Reshaping a minibinder against a Flexivirga acetyltransferase

A tyrosine on a short helix marked one edge of the binding site on the target, a GCN5 family N-acetyltransferase from Flexivirga. The rest of the site spanned that helix, an acidic loop leading into it and a neighboring helix, all facing the sheet and a loop of a 70-residue minibinder. All structures and binding effects here were computed rather than measured, and may be mistaken.

Target sequence: MPPMGAKTTIRRPTAAEIGELPALEVESYLSYADIGMSEVAVGNEPDVGFLSDAFYADNIRIALCDTDIAGFIEYRTLDETLYIAGVNVRPRFLGHRIGALLLEAAAELATARGLHRLSLTTFQDVPWNAPYYERLGWRTLAEEETSAGLLAIRARQRDAGYERWPRTTMVKDLSS

Starting binder: MVDIEELKKMALEVYEKHKDEEAFQGGYLILIETEKGVLAVQLYKGILYASFRPADPDYPSLEVKIDINN

Computed backbone of the complex, before any changes:
Amino acid sequence: MPPMGAKTTIRRPTAAEIGELPALEVESYLSYADIGMSEVAVGNEPDVGFLSDAFYADNIRIALCDTDIAGFIEYRTLDETLYIAGVNVRPRFLGHRIGALLLEAAAELATARGLHRLSLTTFQDVPWNAPYYERLGWRTLAEEETSAGLLAIRARQRDAGYERWPRTTMVKDLSS
Amino acid sequence: MVDIEELKKMALEVYEKHKDEEAFQGGYLILIETEKGVLAVQLYKGILYASFRPADPDYPSLEVKIDINN
Repeated sequence: MPPMGAKTTIRRPTAAEIGELPALEVESYLSYADIGMSEVAVGNEPDVGFLSDAFYADNIRIALCDTDIAGFIEYRTLDETLYIAGVNVRPRFLGHRIGALLLEAAAELATARGLHRLSLTTFQDVPWNAPYYERLGWRTLAEEETSAGLLAIRARQRDAGYERWPRTTMVKDLSS
Repeated sequence: MVDIEELKKMALEVYEKHKDEEAFQGGYLILIETEKGVLAVQLYKGILYASFRPADPDYPSLEVKIDINN
């Protein structure tokens, strides 16, 4: 049980802390096996260039509870939005608003970069995916509303076999 | 300039240095900054993955995979 009331800090990771993130990501996907999505839980071949590039582009934040990395968020600019590539929370920290805090930090960064919208793709029916984002004020885009960059992401996810389960593209508009 | 053969050598040197470390065997990502660019190396399921991003942005990133069990 993670400590209740522990201070949570959101910040840039150090280079050493980046090293821990692949294992955290794997751990965060294990829950998909509990709902019959074992193919998602197994994960994918690593893309070491992607994580390194994200780090040096200032496209990663970690959430720290005490000295433990509780989760992290990856993003990048895509089609005039800040695209959320991943929000990963270590299972023992679920229920402590870690994901929401990471998304709040991403919204602040998007505004600092002059962007007015967050975007993501996610599973439509998984409770911690689209339904969770809807409760945080995100909305689904229809295909005809969806930008070329986001459509390309959906196509790559389809080619990776993720469209076996319904997926959706979502956005959140930010205050100027 | 780092080419594919140099990247393979760099990746294998990282592997030899870190192969006995439990964290590295468990997938810990090694990032190494050099004057020529950034090297990223990870061991995953018997394959050594490496990427090199040159410091000069006019040159493309390079990637290799090495099956260390063969």

Each variant was built on, and compared with, the best design so far, called the reference. Changes always refer to the binder, and residues on the other side are marked as the target's.

Y28T+S51A was predicted to destabilize the complex severely. From the binder's loop, Y28 had hydrogen bonded to the backbone of target A16 and lain against target G19 and E20, whereas threonine reached only G19. In the third strand, alanine kept serine's contact with target V48. The lost reach of tyrosine seemed the likelier cause, though the changes were not separated.

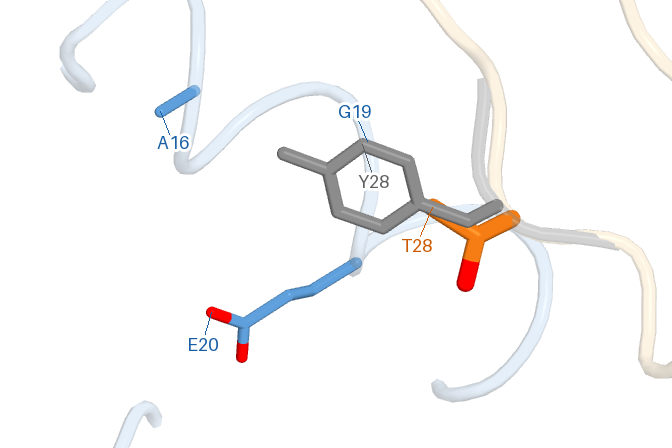
Y28T beside target A16, G19 and E20, with the old side chain in gray, the new one in orange and the target in blue. These views use one predicted model apiece and draw its polar contacts as dashes; the discussion ignores those that don't recur across predictions.

With S51D+R53N, predicted affinity was lower. Aspartate touched target G49 instead of V48, and the salt bridge from binder R53 to target D53 became a neutral hydrogen bond. Adding an acid while removing a base may have suited this acidic surface poorly.

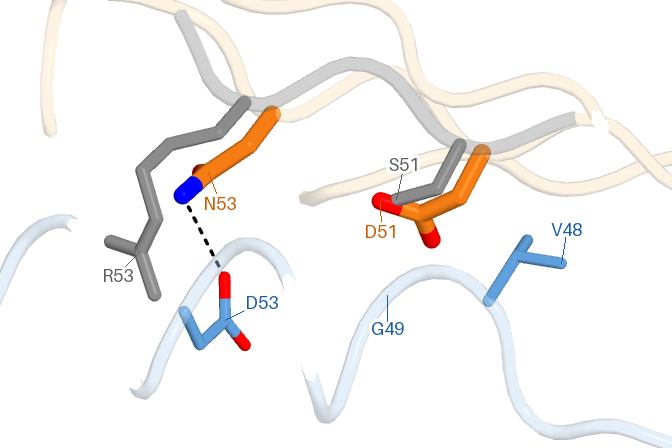
S51D+R53N with target V48, G49 and D53.

E33R was far less likely to bind, by the model. In the first strand, E33 had rested against target Y56 and hydrogen bonded to it. The variant could not be placed on the target reliably, so there were no new contacts to explain the result.

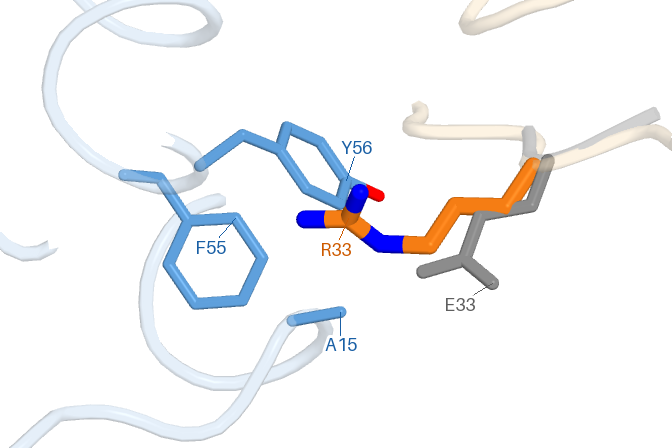
E33R laid onto the earlier design's pose, near target A15, F55 and Y56.

Y49D left predicted affinity about unchanged, and the reference stayed. The third-strand tyrosine had covered target E45, P46 and V48, while aspartate touched only V48. Binder A40 and Q42 also lost contacts, but binder L31 and Y44 gained some, which may have compensated.

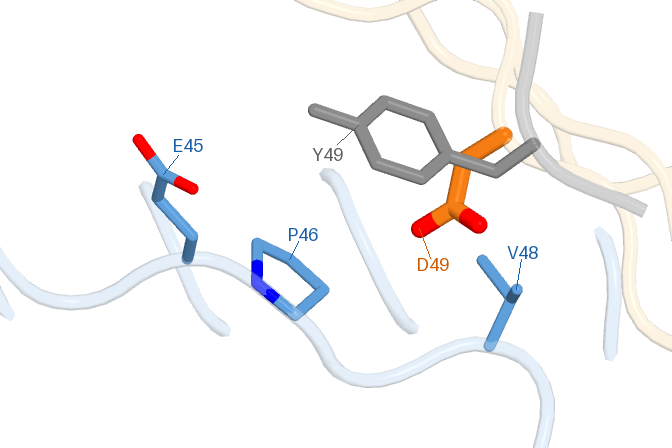
Y49D with target E45, P46 and V48.

I30L+Q42M was predicted to improve binding and became the reference. Neither residue at position 30 made steady contact with the target. In the second strand, methionine lay against target P22, P46 and V48, just as glutamine had. A nonpolar side chain plausibly suited that hydrophobic patch better than an amide, although an indirect effect of I30L could not be excluded.

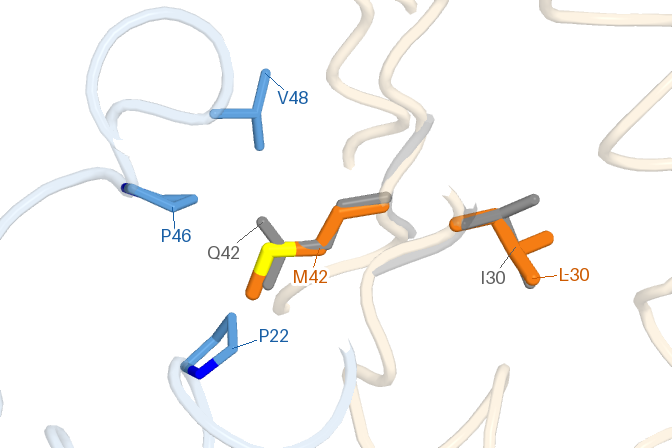
I30L+Q42M with target P22, P46 and V48.

L31M was computed to be unfavorable. Methionine kept this first-strand leucine's contacts with target I18, S52 and F55 and added target A15. However, binder E33 no longer packed against target Y56, nor binder Y49 against target P46. The longer side chain may have nudged the sheet out of position.

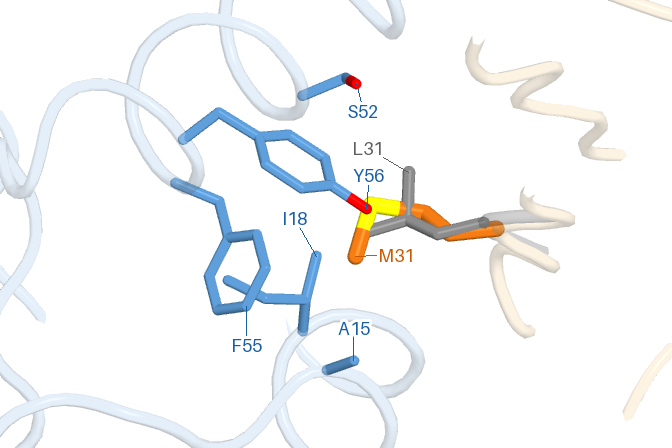
L31M among target A15, I18, S52, F55 and Y56.

For V38N, predicted affinity was higher, and the change was carried forward. Both valine and asparagine leaned on target Y56 from the second strand. An amide might suit the edge of the interface, but no new hydrogen bond appeared, and the contacts did not explain the gain.

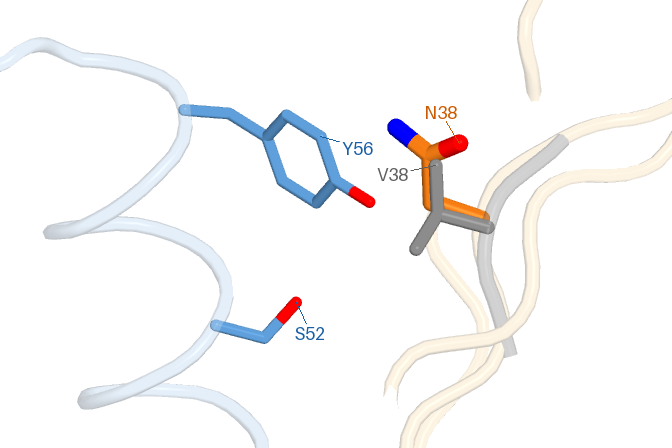
V38N near target S52 and Y56.

G27M+Y44M was predicted to stabilize the complex and became the new reference. In the loop, glycine had only grazed target G19 and P22, whereas methionine reached target A23 and V26. At position 44, tyrosine had by then been touching target V26 and P46, and methionine kept only P46. Binder A40 also regained contact with target V48. The added nonpolar coverage of the helix was a plausible benefit, but neither change was tried alone.

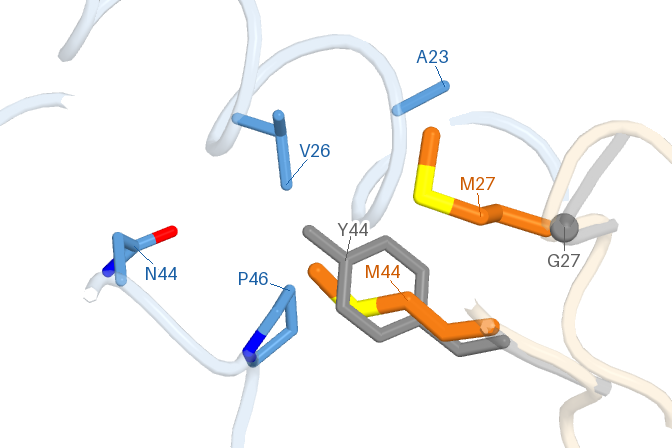
G27M+Y44M with target A23, V26, N44 and P46.

L31M+K65A was predicted to impair binding. Methionine again kept leucine's partners, this time adding target Y56. Alanine in the fourth strand gave up lysine's salt bridge to target E45, and binder Y49 lost its packing and a hydrogen bond with that same glutamate. Since L31M had already been unfavorable alone, the cost of removing the salt bridge remained uncertain.

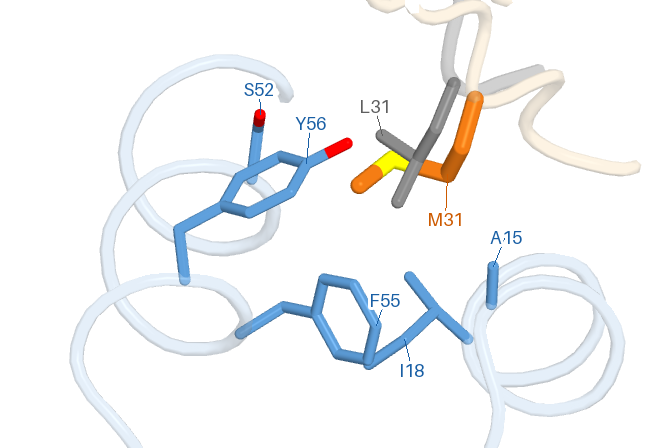
L31M with target A15, I18, S52, F55 and Y56.

By the model, L29I+M42V was less likely to bind. In the loop, isoleucine kept leucine's backbone hydrogen bond to target G19 and its packing on target G19, P22, V48 and L51, and added target I18. The shorter valine touched target P46 instead of P22 while staying on V48. Binder Y28 slipped off target E20, and binder A40 off target V48. Branching close to the backbone may have disturbed the fit at either position.

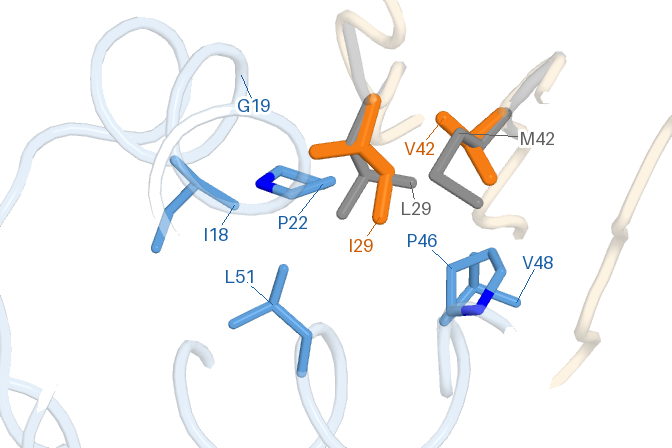
L29I+M42V with target I18, G19, P22, P46, V48 and L51.

Y28F+S51L was computed to be strongly unfavorable. Phenylalanine, lacking tyrosine's hydroxyl, made no hydrogen bond to target A16 and touched only target G19. Leucine merely brushed target V48, G49 and S52, and binder L29 lost its packing on target G19. This suggested that a ring alone was not enough at position 28, though S51L may have contributed.

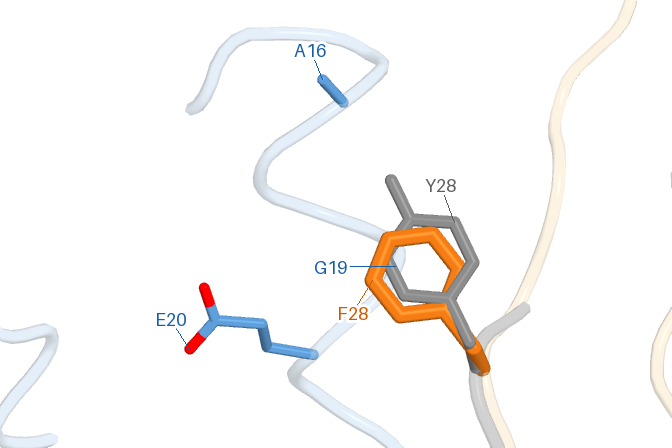
Y28F beside target A16, G19 and E20.

Y28I+E33V was predicted to destabilize the complex. Isoleucine, like the earlier replacements of Y28, kept only the contact with target G19. Valine could not make glutamate's hydrogen bond to target Y56 and hardly reached the ring. Polar contacts were thus lost at both places, and their effects could not be told apart.

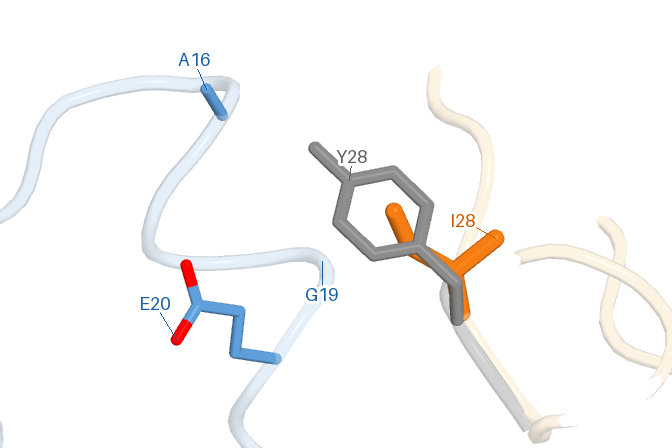
Y28I beside target A16, G19 and E20.

S51F was predicted to make little difference to binding and was not kept. Phenylalanine lay against target G49 and D53 rather than V48, and binder A40 also left V48. Binder E63 moved away from the like charge of target D47, perhaps offsetting those losses. Position 51 could evidently hold a large side chain, which pointed toward Y28 in the earlier paired losses.

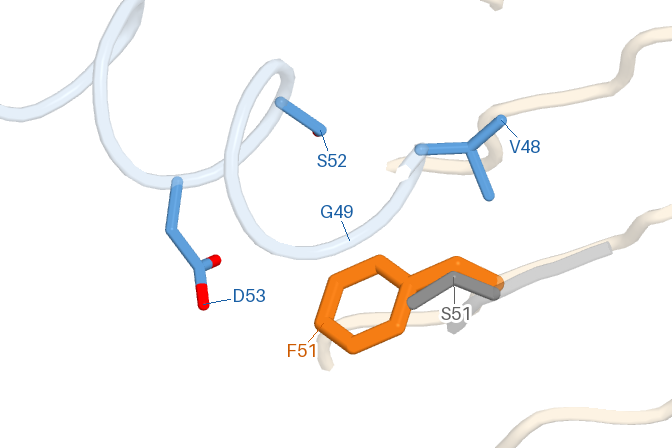
S51F with target V48, G49, S52 and D53.

With E33K, predicted affinity was essentially the same, so the reference stood. Lysine made no hydrogen bond to target Y56 and scarcely touched it. That bond therefore seemed dispensable in this design, and positive charge alone did not account for the result with arginine, which had been tried on the starting binder.

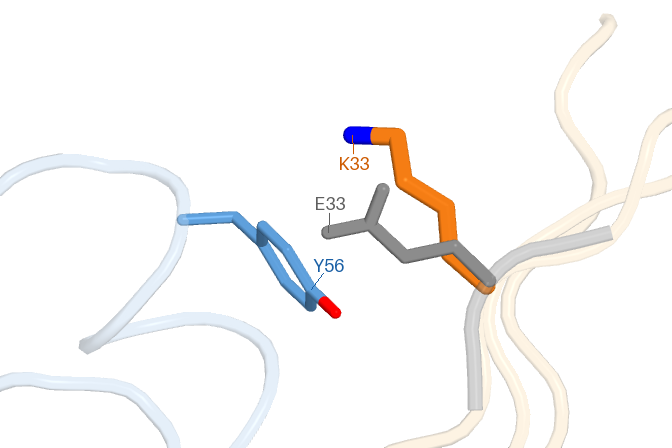
E33K next to target Y56.

N38A+A40Q was predicted to impair binding sharply. Alanine at position 38 still touched target Y56. In the second strand, glutamine kept A40's contact with target V48 and added packing and a hydrogen bond to target S52. Meanwhile, binder L29 lost target L51, binder L31 lost target S52, and binder Y49 lost target V48. Glutamine may have wedged the surfaces apart, although N38A also removed a previously favorable residue.

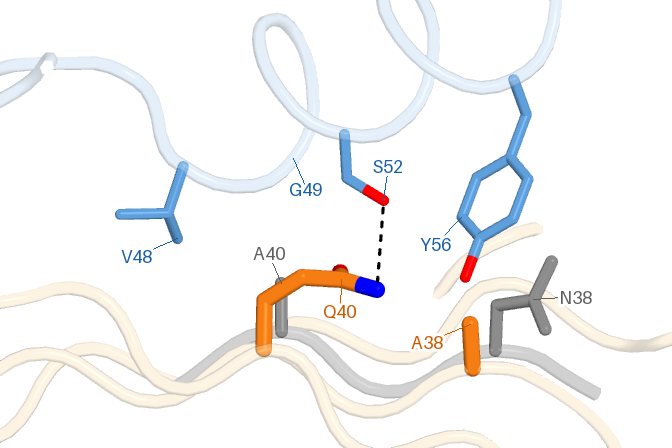
N38A+A40Q with target V48, G49, S52 and Y56.

For L31F, predicted affinity was much lower. Phenylalanine touched target I18, S52 and F55 as leucine had, but binder E33 lost hold of target Y56, and binder A40 of target V48. As with methionine, a larger side chain here appeared to displace its neighbors.

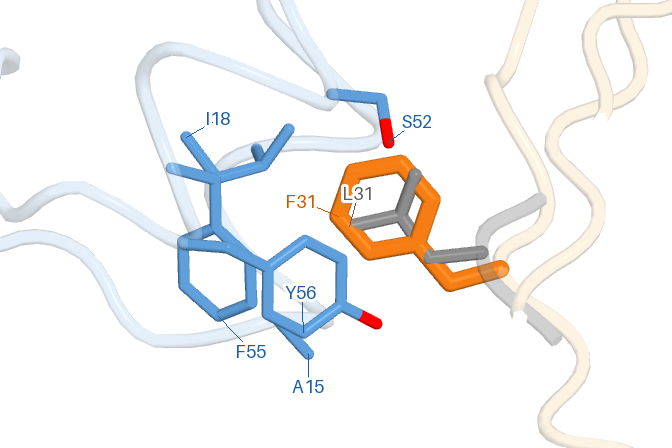
L31F among target A15, I18, S52, F55 and Y56.

The best design overall combined G27M+I30L+V38N+Q42M+Y44M. It had a confidently modelled interface and was far more likely to bind than the starting design, by the model.

Final binder: MVDIEELKKMALEVYEKHKDEEAFQGMYLLLIETEKGNLAVMLMKGILYASFRPADPDYPSLEVKIDINN

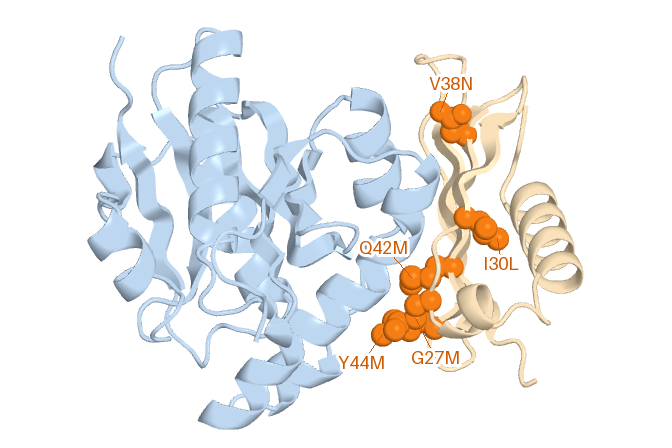
The final complex, with the target in pale blue, the binder in pale orange and the side chains that differ from the start as orange spheres.

Against this target, the predictions favored a closely fitted nonpolar center: binder L29 on target G19, P22, V48 and L51, binder L31 on target I18, S52 and F55, and a small A40 over target V48. They also favored methionines at binder positions 27, 42 and 44, covering target A23, V26, P22, V48 and P46, though each arrived as part of a pair.

Around that center, the preferred designs had binder Y28 bonded to the backbone of target A16, binder N38 beside target Y56, and binder R53 and K65 paired with target D53 and E45. Of these, only N38 was supported by a lone change. Binder positions 49 and 51 each tolerated a very different side chain, and position 33 accepted lysine. The predictions argued against arginine at 33 and larger residues at 31 and, less directly, against bulk at 40, replacing Y28 or removing the salt bridges. An added contact did not help when neighboring residues lost theirs.